Scientist: What are the target and the starting binder?

Colleague: The target is a cytochrome c oxidase subunit from Pancrustacea: MSAYKLETAPFDPRFPNQNVTRYCYQSYIDFHRCQKKRGEDFAPCNYFQKVYKSMCPNAWVEKWDEQRDNGTFPGRI

The binder is a 123-residue nanobody: QLQLVETGGGLVKPGGSLRLSCVVSGFSVEDNLMAWVRQAPGKELEWVSTIASFIDEEYYEDSVRGRFTISTDNAKNTLYLQMSSLKPEDTAVYYCARILADSTTDEIYYVPWGQGTQVTVSS

The two are predicted to dock like this:
């Protein structure tokens, strides 16, 4: 058995509840930390991007992107 | 030639401990998302834990949080799962695997993965 495909992970067991705000937020942070540490071309970061894009409302991501650009994002990256 | 070899399984009493090892060749555990998954008899494959060494993060399924610890020894290119407070419900074949997330699709793959190691928790 050389490969096993799972469905995309819109649920991350780290945060087991219907309210996905923390889950979405943590994945957003992990993606950007990954890119900062290893660069935009580091393929493993894609995992975190897929999680937060599937979990986060677009409006939240746009707000957080703006906050990062302005230096006001509250999360540690 | 990619290869993952799991070892460390065995028979243990409830409340006991085991340490699983996964020796990896062909790619770096430090630079990849690595996971443990398990399959109990007659059940579907279940995700257990993931480690992203490249950002120092570890993730656990709820039923094992606080009992299992995932780690790597990057110099030996080896993945570990330290299991404690074992319960009969933990009985399964345990596999290690690399997680790939293709930027061009929505799909996440466990590729490659090993032959597995049997863990049996019974009084």
């Amino acid at each position: 058995m050389s490969a096993y495909k799972l469905e995309t992970a819109p649920f991350d067991p780290r945060f087991p509840n219907q309210n996905v705000t923390r889950y979405c937020y943590q994945s957003y942070i992990d993606f950007h930390r990954c890119q900062k540490k290893r660069g935009e071309d580091f393929a493993p970061c894609n995992y975190f991007q897929k999680v937060y894009k599937s979990m986060c409302p677009n409006a939240w991501v746009e707000k957080w992107d703006e906050q990062r650009d302005n230096g006001t994002f509250p999360g540690r990256i | 030639q990619l290869q993952l070899v799991e070892t460390g399984g065995g028979l243990v009493k409830p409340g006991g401990s085991l340490r699983l090892s996964c020796v990896v060749s062909g790619f770096s555990v430090e630079d990849n998302l690595m996971a443990w998954v398990r399959q109990a008899p007659g059940k579907e494959l279940e995700w257990v834990s993931t480690i992203a060494s490249f950002i120092d993060e570890e993730y656990y399924e709820d039923s094992v949080r606080g009992r299992f610890t995932i780690s790597t020894d990057n110099a030996k290119n080896t993945l570990y799962l330290q299991m404690s407070s074992l319960k009969p419900e933990d009985t399964a074949v345990y596999y290690c695997a690399r997680i790939l997330a293709d930027s061009t699709t929505d799909e996440i793959y466990y590729v490659p993965w090993g032959q597995g190691t049997q863990v049996t928790v019974s009084s």

Numbering runs sequentially along each chain, without an antibody scheme. Both the structures and the shifts in binding are computed, not measured.

Scientist: Where does the nanobody sit?

Colleague: Its CDR1 and CDR2 loops meet a largely helical target surface, where hydrophobic C34, F42, P44, Y47 and F48 lie beside charged D30, R33, K37 and R38. CDR3 reaches the target's Y47 and K50 and runs along its N-terminal loop. Each variant is compared with the parent sequence, meaning the best design so far.

Scientist: What does Y110W do in CDR3?

Colleague: The binder's Y110 rests against target Y4 and L6, and its backbone hydrogen-bonds to that of Y4. With tryptophan, predicted binding is about the same, so the parent sequence stays. The pose shifts, and W110 meets target P13 instead. Similar outcomes can hide different geometries.

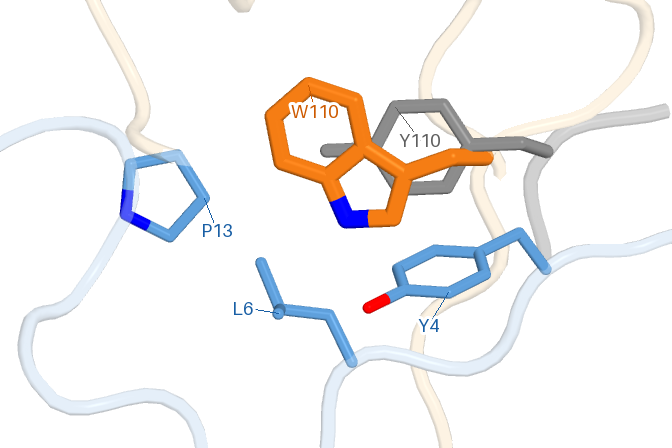
Y110W is shown with target Y4, L6 and P13, with the old side chain gray, the new one orange and target residues blue. Here and below, any dashes link polar atoms that lie close in one sampled model; the discussion ignores those that don't recur across predictions.

Scientist: How about E57M with Y109F?

Colleague: E57 in CDR2 forms a salt bridge with target R33 but sits near the like-charged D30, while Y109 in CDR3 touches target K5. The variant is a comparable predicted binder and is not kept. M57 lies against target Q26 and D30, and F109 has no steady partner. Relief of repulsion may offset the lost contacts.

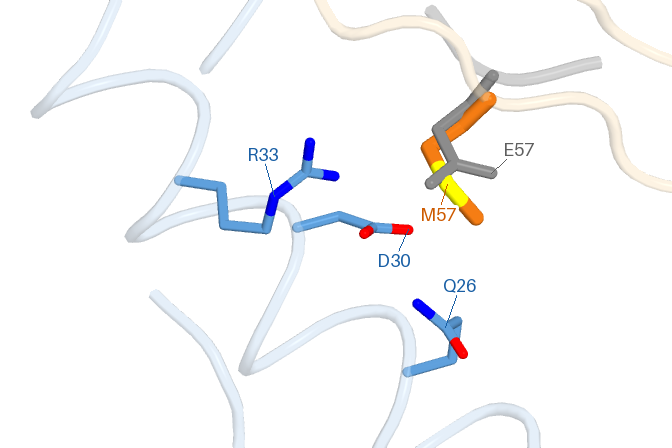
E57M is shown with target Q26, D30 and R33.

Scientist: And V111I?

Colleague: V111 in CDR3 touches target A3. Isoleucine makes neither a better nor a poorer predicted binder. It holds no consistent target contact, which suggests that the contact with A3 contributes little.

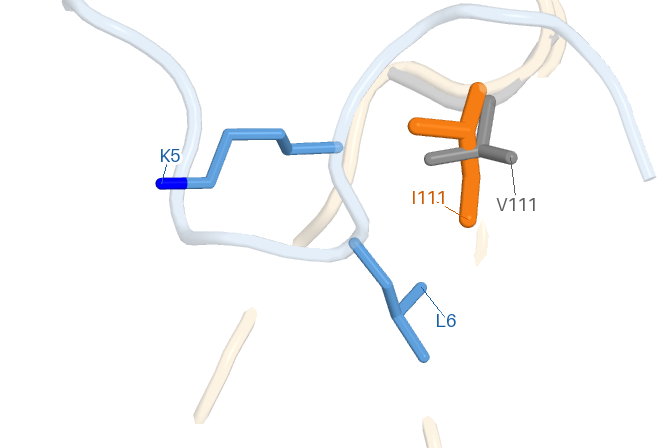
V111I is shown near target K5 and L6, with the old binder laid onto the new pose.

Scientist: What happens with A101K?

Colleague: A101 in CDR3 nestles against target N46, Y47 and K50. The lysine variant is a poorer predicted binder. It cannot be placed reliably on the target, so its contacts are unknown, but a positive charge beside target K50 is plausibly unfavorable.

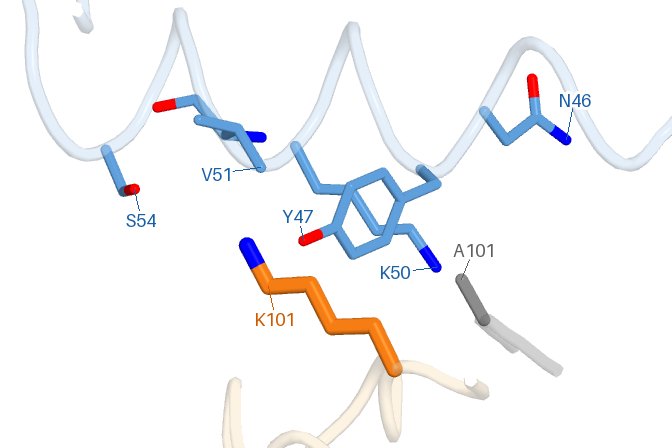
A101K is shown with target N46, Y47, K50, V51 and S54.

Scientist: What about F54Q in CDR2?

Colleague: The binder's F54 sits among target C34, F42, P44 and F48. Glutamine gives a far poorer predicted binder, with no dependable bound arrangement. A polar amide is probably a bad substitute for a nonpolar ring in this hydrophobic patch.

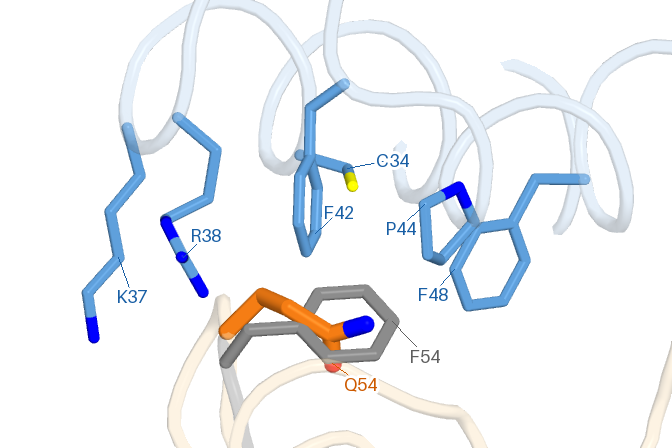
F54Q is shown with target residues including C34, F42, P44 and F48.

Scientist: Suppose I55Y and Y110I come together?

Colleague: I55 in CDR2 contacts target D30, R33, C34 and F48, with a backbone hydrogen bond to R33, and Y110 lies along target Y4 and L6. This is a much poorer predicted binder, and its placement is uncertain. Tyrosine may be too bulky for the space isoleucine fills, though either change could be responsible.

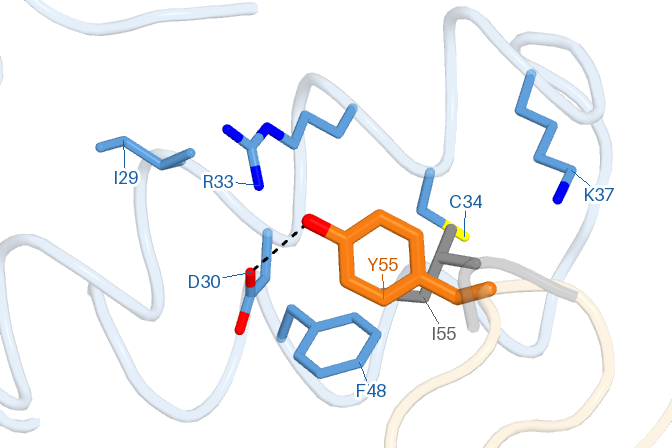
I55Y is shown with target residues including D30, R33, C34 and F48.

Scientist: How does L33T fare?

Colleague: L33 in CDR1 leans on target Y47. Threonine there makes a poorer predicted binder. No trustworthy pose emerges, but a shorter, more polar side chain would likely cover that aromatic surface less well.

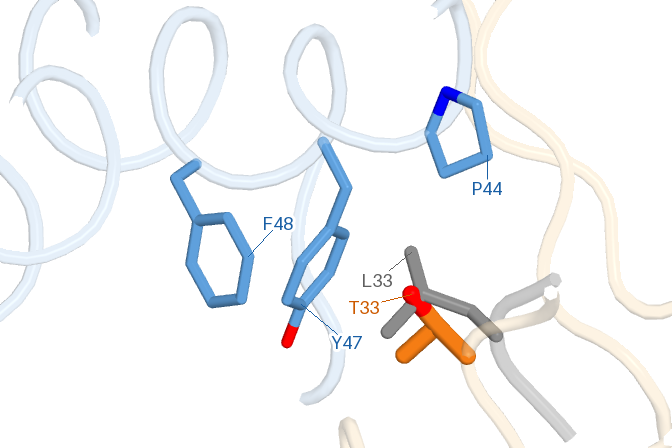
L33T is shown with target P44, Y47 and F48.

Scientist: And D56E?

Colleague: D56 in CDR2 forms a salt bridge with target K37. Predicted binding is essentially unchanged, and aspartate stays. Glutamate keeps the bridge, so either length of acid seems to serve, although binder W113 loses its contact with target M1.

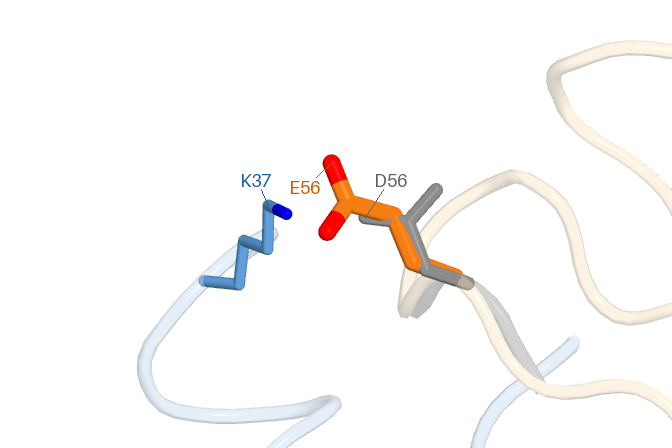
D56E is shown with target K37.

Scientist: What does D102W do?

Colleague: D102 in CDR3 makes a backbone hydrogen bond to target K50. The variant is a poorer predicted binder, and its pose is unresolved. A backbone contact does not readily explain that, though the large ring might disturb the loop.

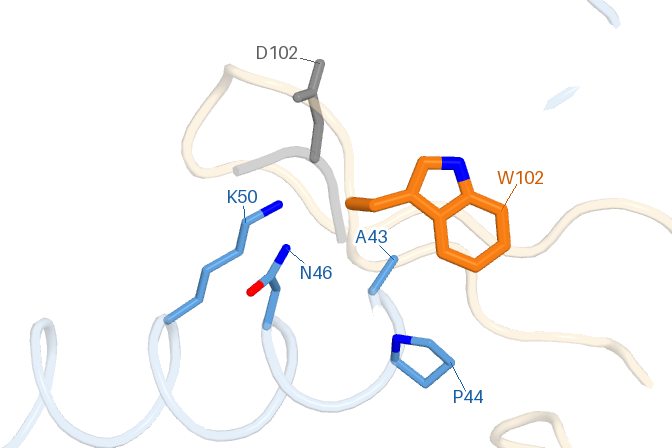
D102W is shown with target A43, P44, N46 and K50.

Scientist: What about D31W with Y59Q?

Colleague: D31 in CDR1 pairs with the charge of target R38 and touches F42. Y59 in CDR2 lies against target R14 and F48 and hydrogen-bonds to D30. Together the changes yield a poorer predicted binder with no reliable placement. Losing the salt bridge, the tyrosine ring or both could account for it.

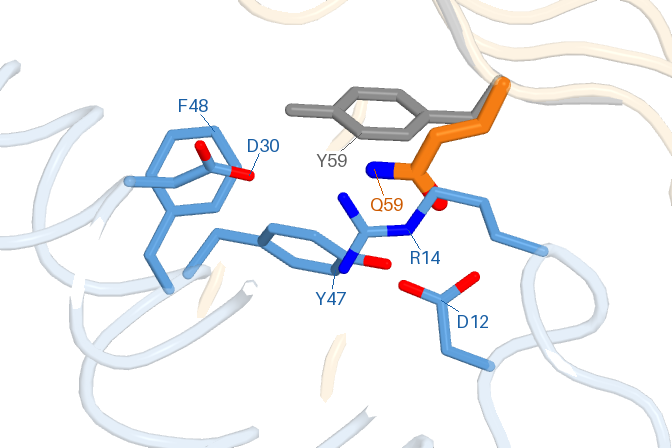
Y59Q is shown near target R14, D30, Y47 and F48, with the variant laid onto the earlier design's pose.

Scientist: And I55D with Y110M?

Colleague: I55 fits among target D30, R33, C34 and F48, while Y110 meets target Y4 and L6. The result is a far poorer predicted binder, whose contacts cannot be assigned. Aspartate would remove hydrophobic contact and put a negative charge near target D30. That is a plausible cause, but the change at 110 may contribute too.

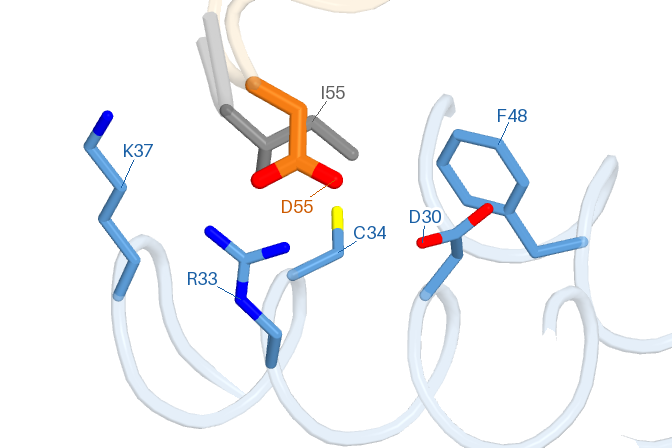
I55D is shown with target D30, R33, C34, K37 and F48.

Scientist: How do F54S and D102G fare together?

Colleague: F54 occupies the target's C34, F42, P44 and F48 patch, and D102 has its backbone bond to target K50. This variant is a much poorer predicted binder, without a convincing pose. Losing the ring would fit the F54Q result, although glycine might also loosen CDR3.

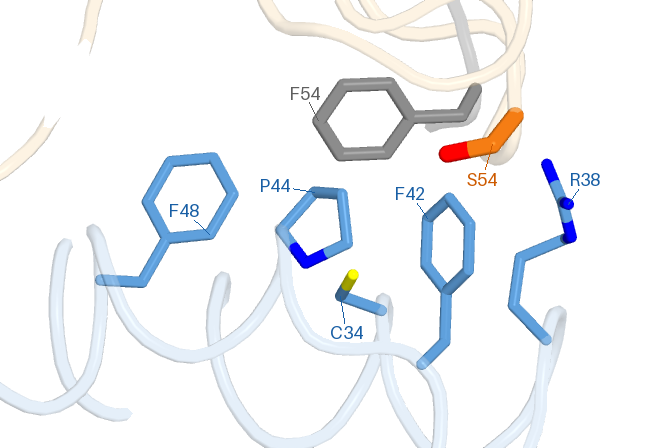
F54S is shown with target C34, R38, F42, P44 and F48.

Scientist: What about F54Y?

Colleague: It adds a hydroxyl to the ring that touches that same target patch. The variant is a poorer predicted binder, though the drop is smaller than with glutamine. Its geometry is uncertain, but the comparison suggests that the ring helps and that the patch accommodates a polar tip badly.

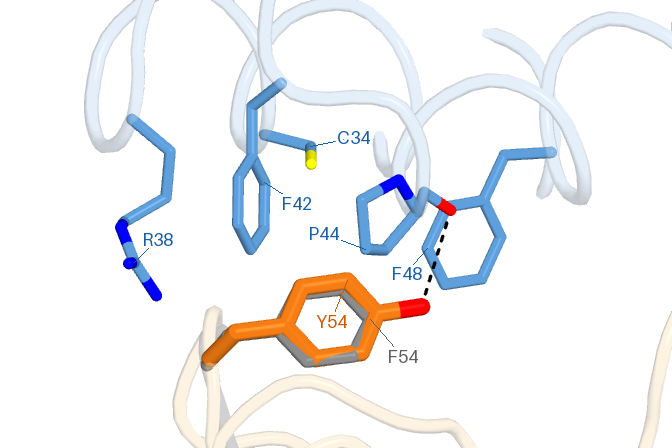
F54Y is shown with target C34, R38, F42, P44 and F48.

Scientist: And S103G?

Colleague: S103 in CDR3 only grazes target N46 and K50. Glycine gives a similar predicted binder and is not adopted. It remains just as peripheral, which probably explains the tolerance, even though some contacts rearrange elsewhere.

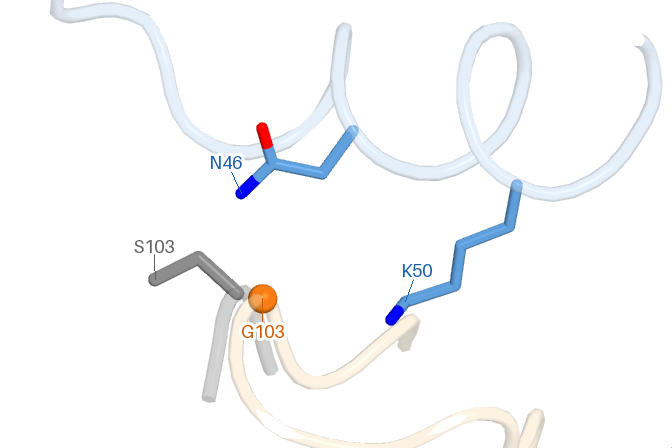
S103G is shown with target N46 and K50.

Scientist: What happens with A101Y?

Colleague: The binder's alanine offers only a methyl group to target N46, Y47 and K50. With tyrosine, the variant is a better predicted binder and becomes the parent sequence. Y101 touches the same residues, probably covering more of their surface. Binder D106 also gains a salt bridge and a backbone hydrogen bond to target K50, while D102 loses its bond there. Since a large ring fits, lysine's problem was more likely charge than size.

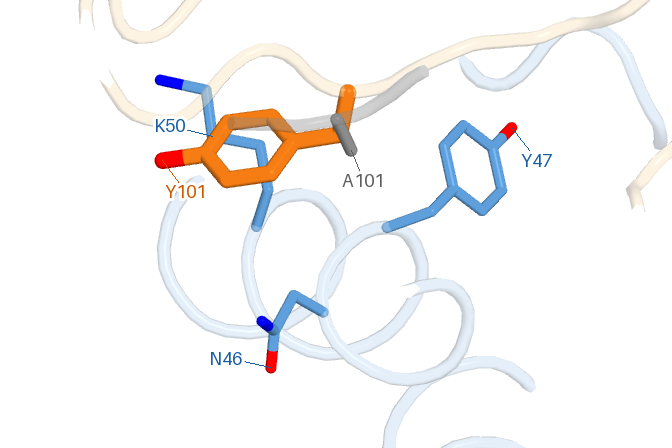
A101Y is shown with target N46, Y47 and K50.

Scientist: How about L33I with E57S?

Colleague: In this parent sequence, L33 touches target Y47 and F48, and E57 still bridges to target R33 near D30. The pair makes a better predicted binder, and both changes are carried forward. I33 reaches target P44 as well as Y47 and F48, while S57 hydrogen-bonds to target Q26 and D30. Nearby, binder A52 meets target F48, and F54 gives up target P44 but gains a backbone hydrogen bond to K37. A closer hydrophobic fit and less repulsion may both help, but neither change is tested alone.

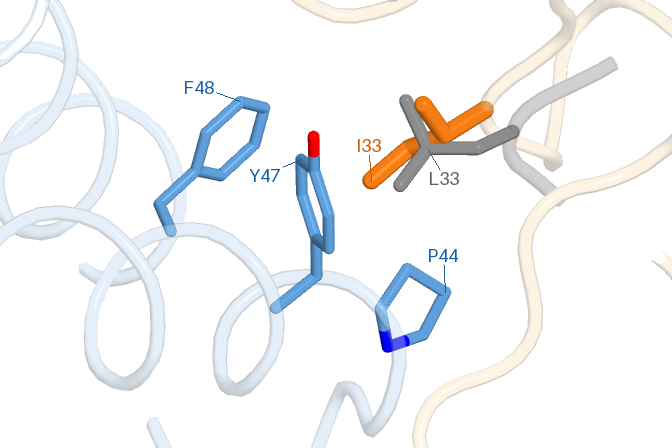
L33I is shown with target P44, Y47 and F48.

Scientist: What do Y109V and V111L do?

Colleague: Y109 now lies along target A3, Y4 and K5, and V111 touches A3. Predicted binding stays about level, so the parent sequence stands. V109 retains only target K5, L111 keeps A3, and binder I108 loses its contacts with target L6. The ring at 109 appears dispensable in this combination.

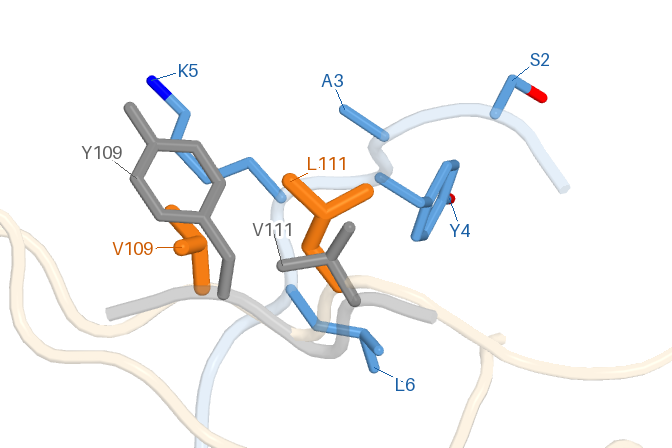
Y109V and V111L are shown with target S2, A3, Y4, K5 and L6.

Scientist: And Y109W with P112I?

Colleague: Y109 covers target A3, Y4 and K5, whereas P112 in CDR3 has no stable target contact. This is a roughly equivalent predicted binder and is not kept. W109 holds the same partners, and I112 touches target Y4 and pairs its backbone with that of S2. However, binder I108 lets go of target L6, and D106 loses its backbone bond to target K50, so gains and losses may cancel.

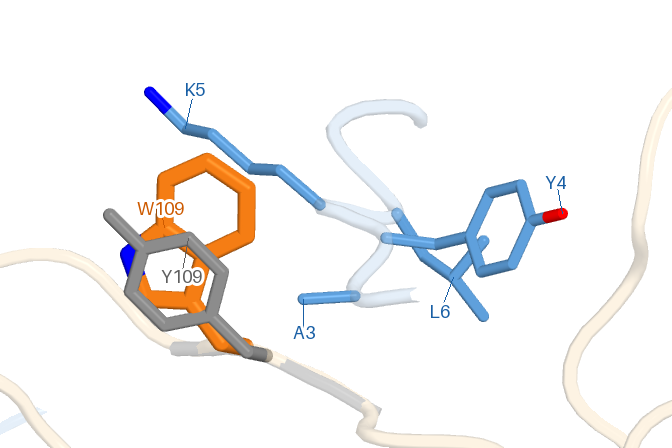
Y109W is shown with target A3, Y4, K5 and L6.

Scientist: Where does that leave the design?

Colleague: The best overall carries L33I, E57S and A101Y: QLQLVETGGGLVKPGGSLRLSCVVSGFSVEDNIMAWVRQAPGKELEWVSTIASFIDSEYYEDSVRGRFTISTDNAKNTLYLQMSSLKPEDTAVYYCARILYDSTTDEIYYVPWGQGTQVTVSS

It is a far better predicted binder than the start, with moderate confidence in its modelled interface.

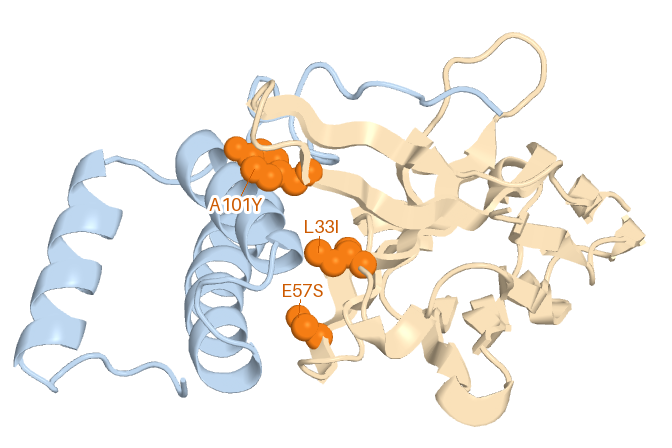
The final complex is shown with the target pale blue, the binder pale orange and the side chains changed by L33I, E57S and A101Y as orange spheres.

Scientist: So what does this target want from a binder?

Colleague: The predictions favor nonpolar side chains over the patch around target F48: phenylalanine at binder position 54, and isoleucine at 55 and 33. The case for F54 is clearest, since the support for both isoleucines comes from paired changes. They also favor tyrosine at 101, against target N46 and K50.

Around that core, the favored design offers neutral hydrogen-bonding groups to target D30 through S57 and Y59, and acids to target R38 and K50 through D31 and D106. Binder I108 and Y110 pair their backbones with the target's N-terminal loop, while the side chains at 109 and 111 have some latitude.

The predictions argue against polar replacements at binder positions 54 and 33, lysine at 101 and tryptophan at 102. With less certainty, they also argue against an acid or a bulky ring at 55.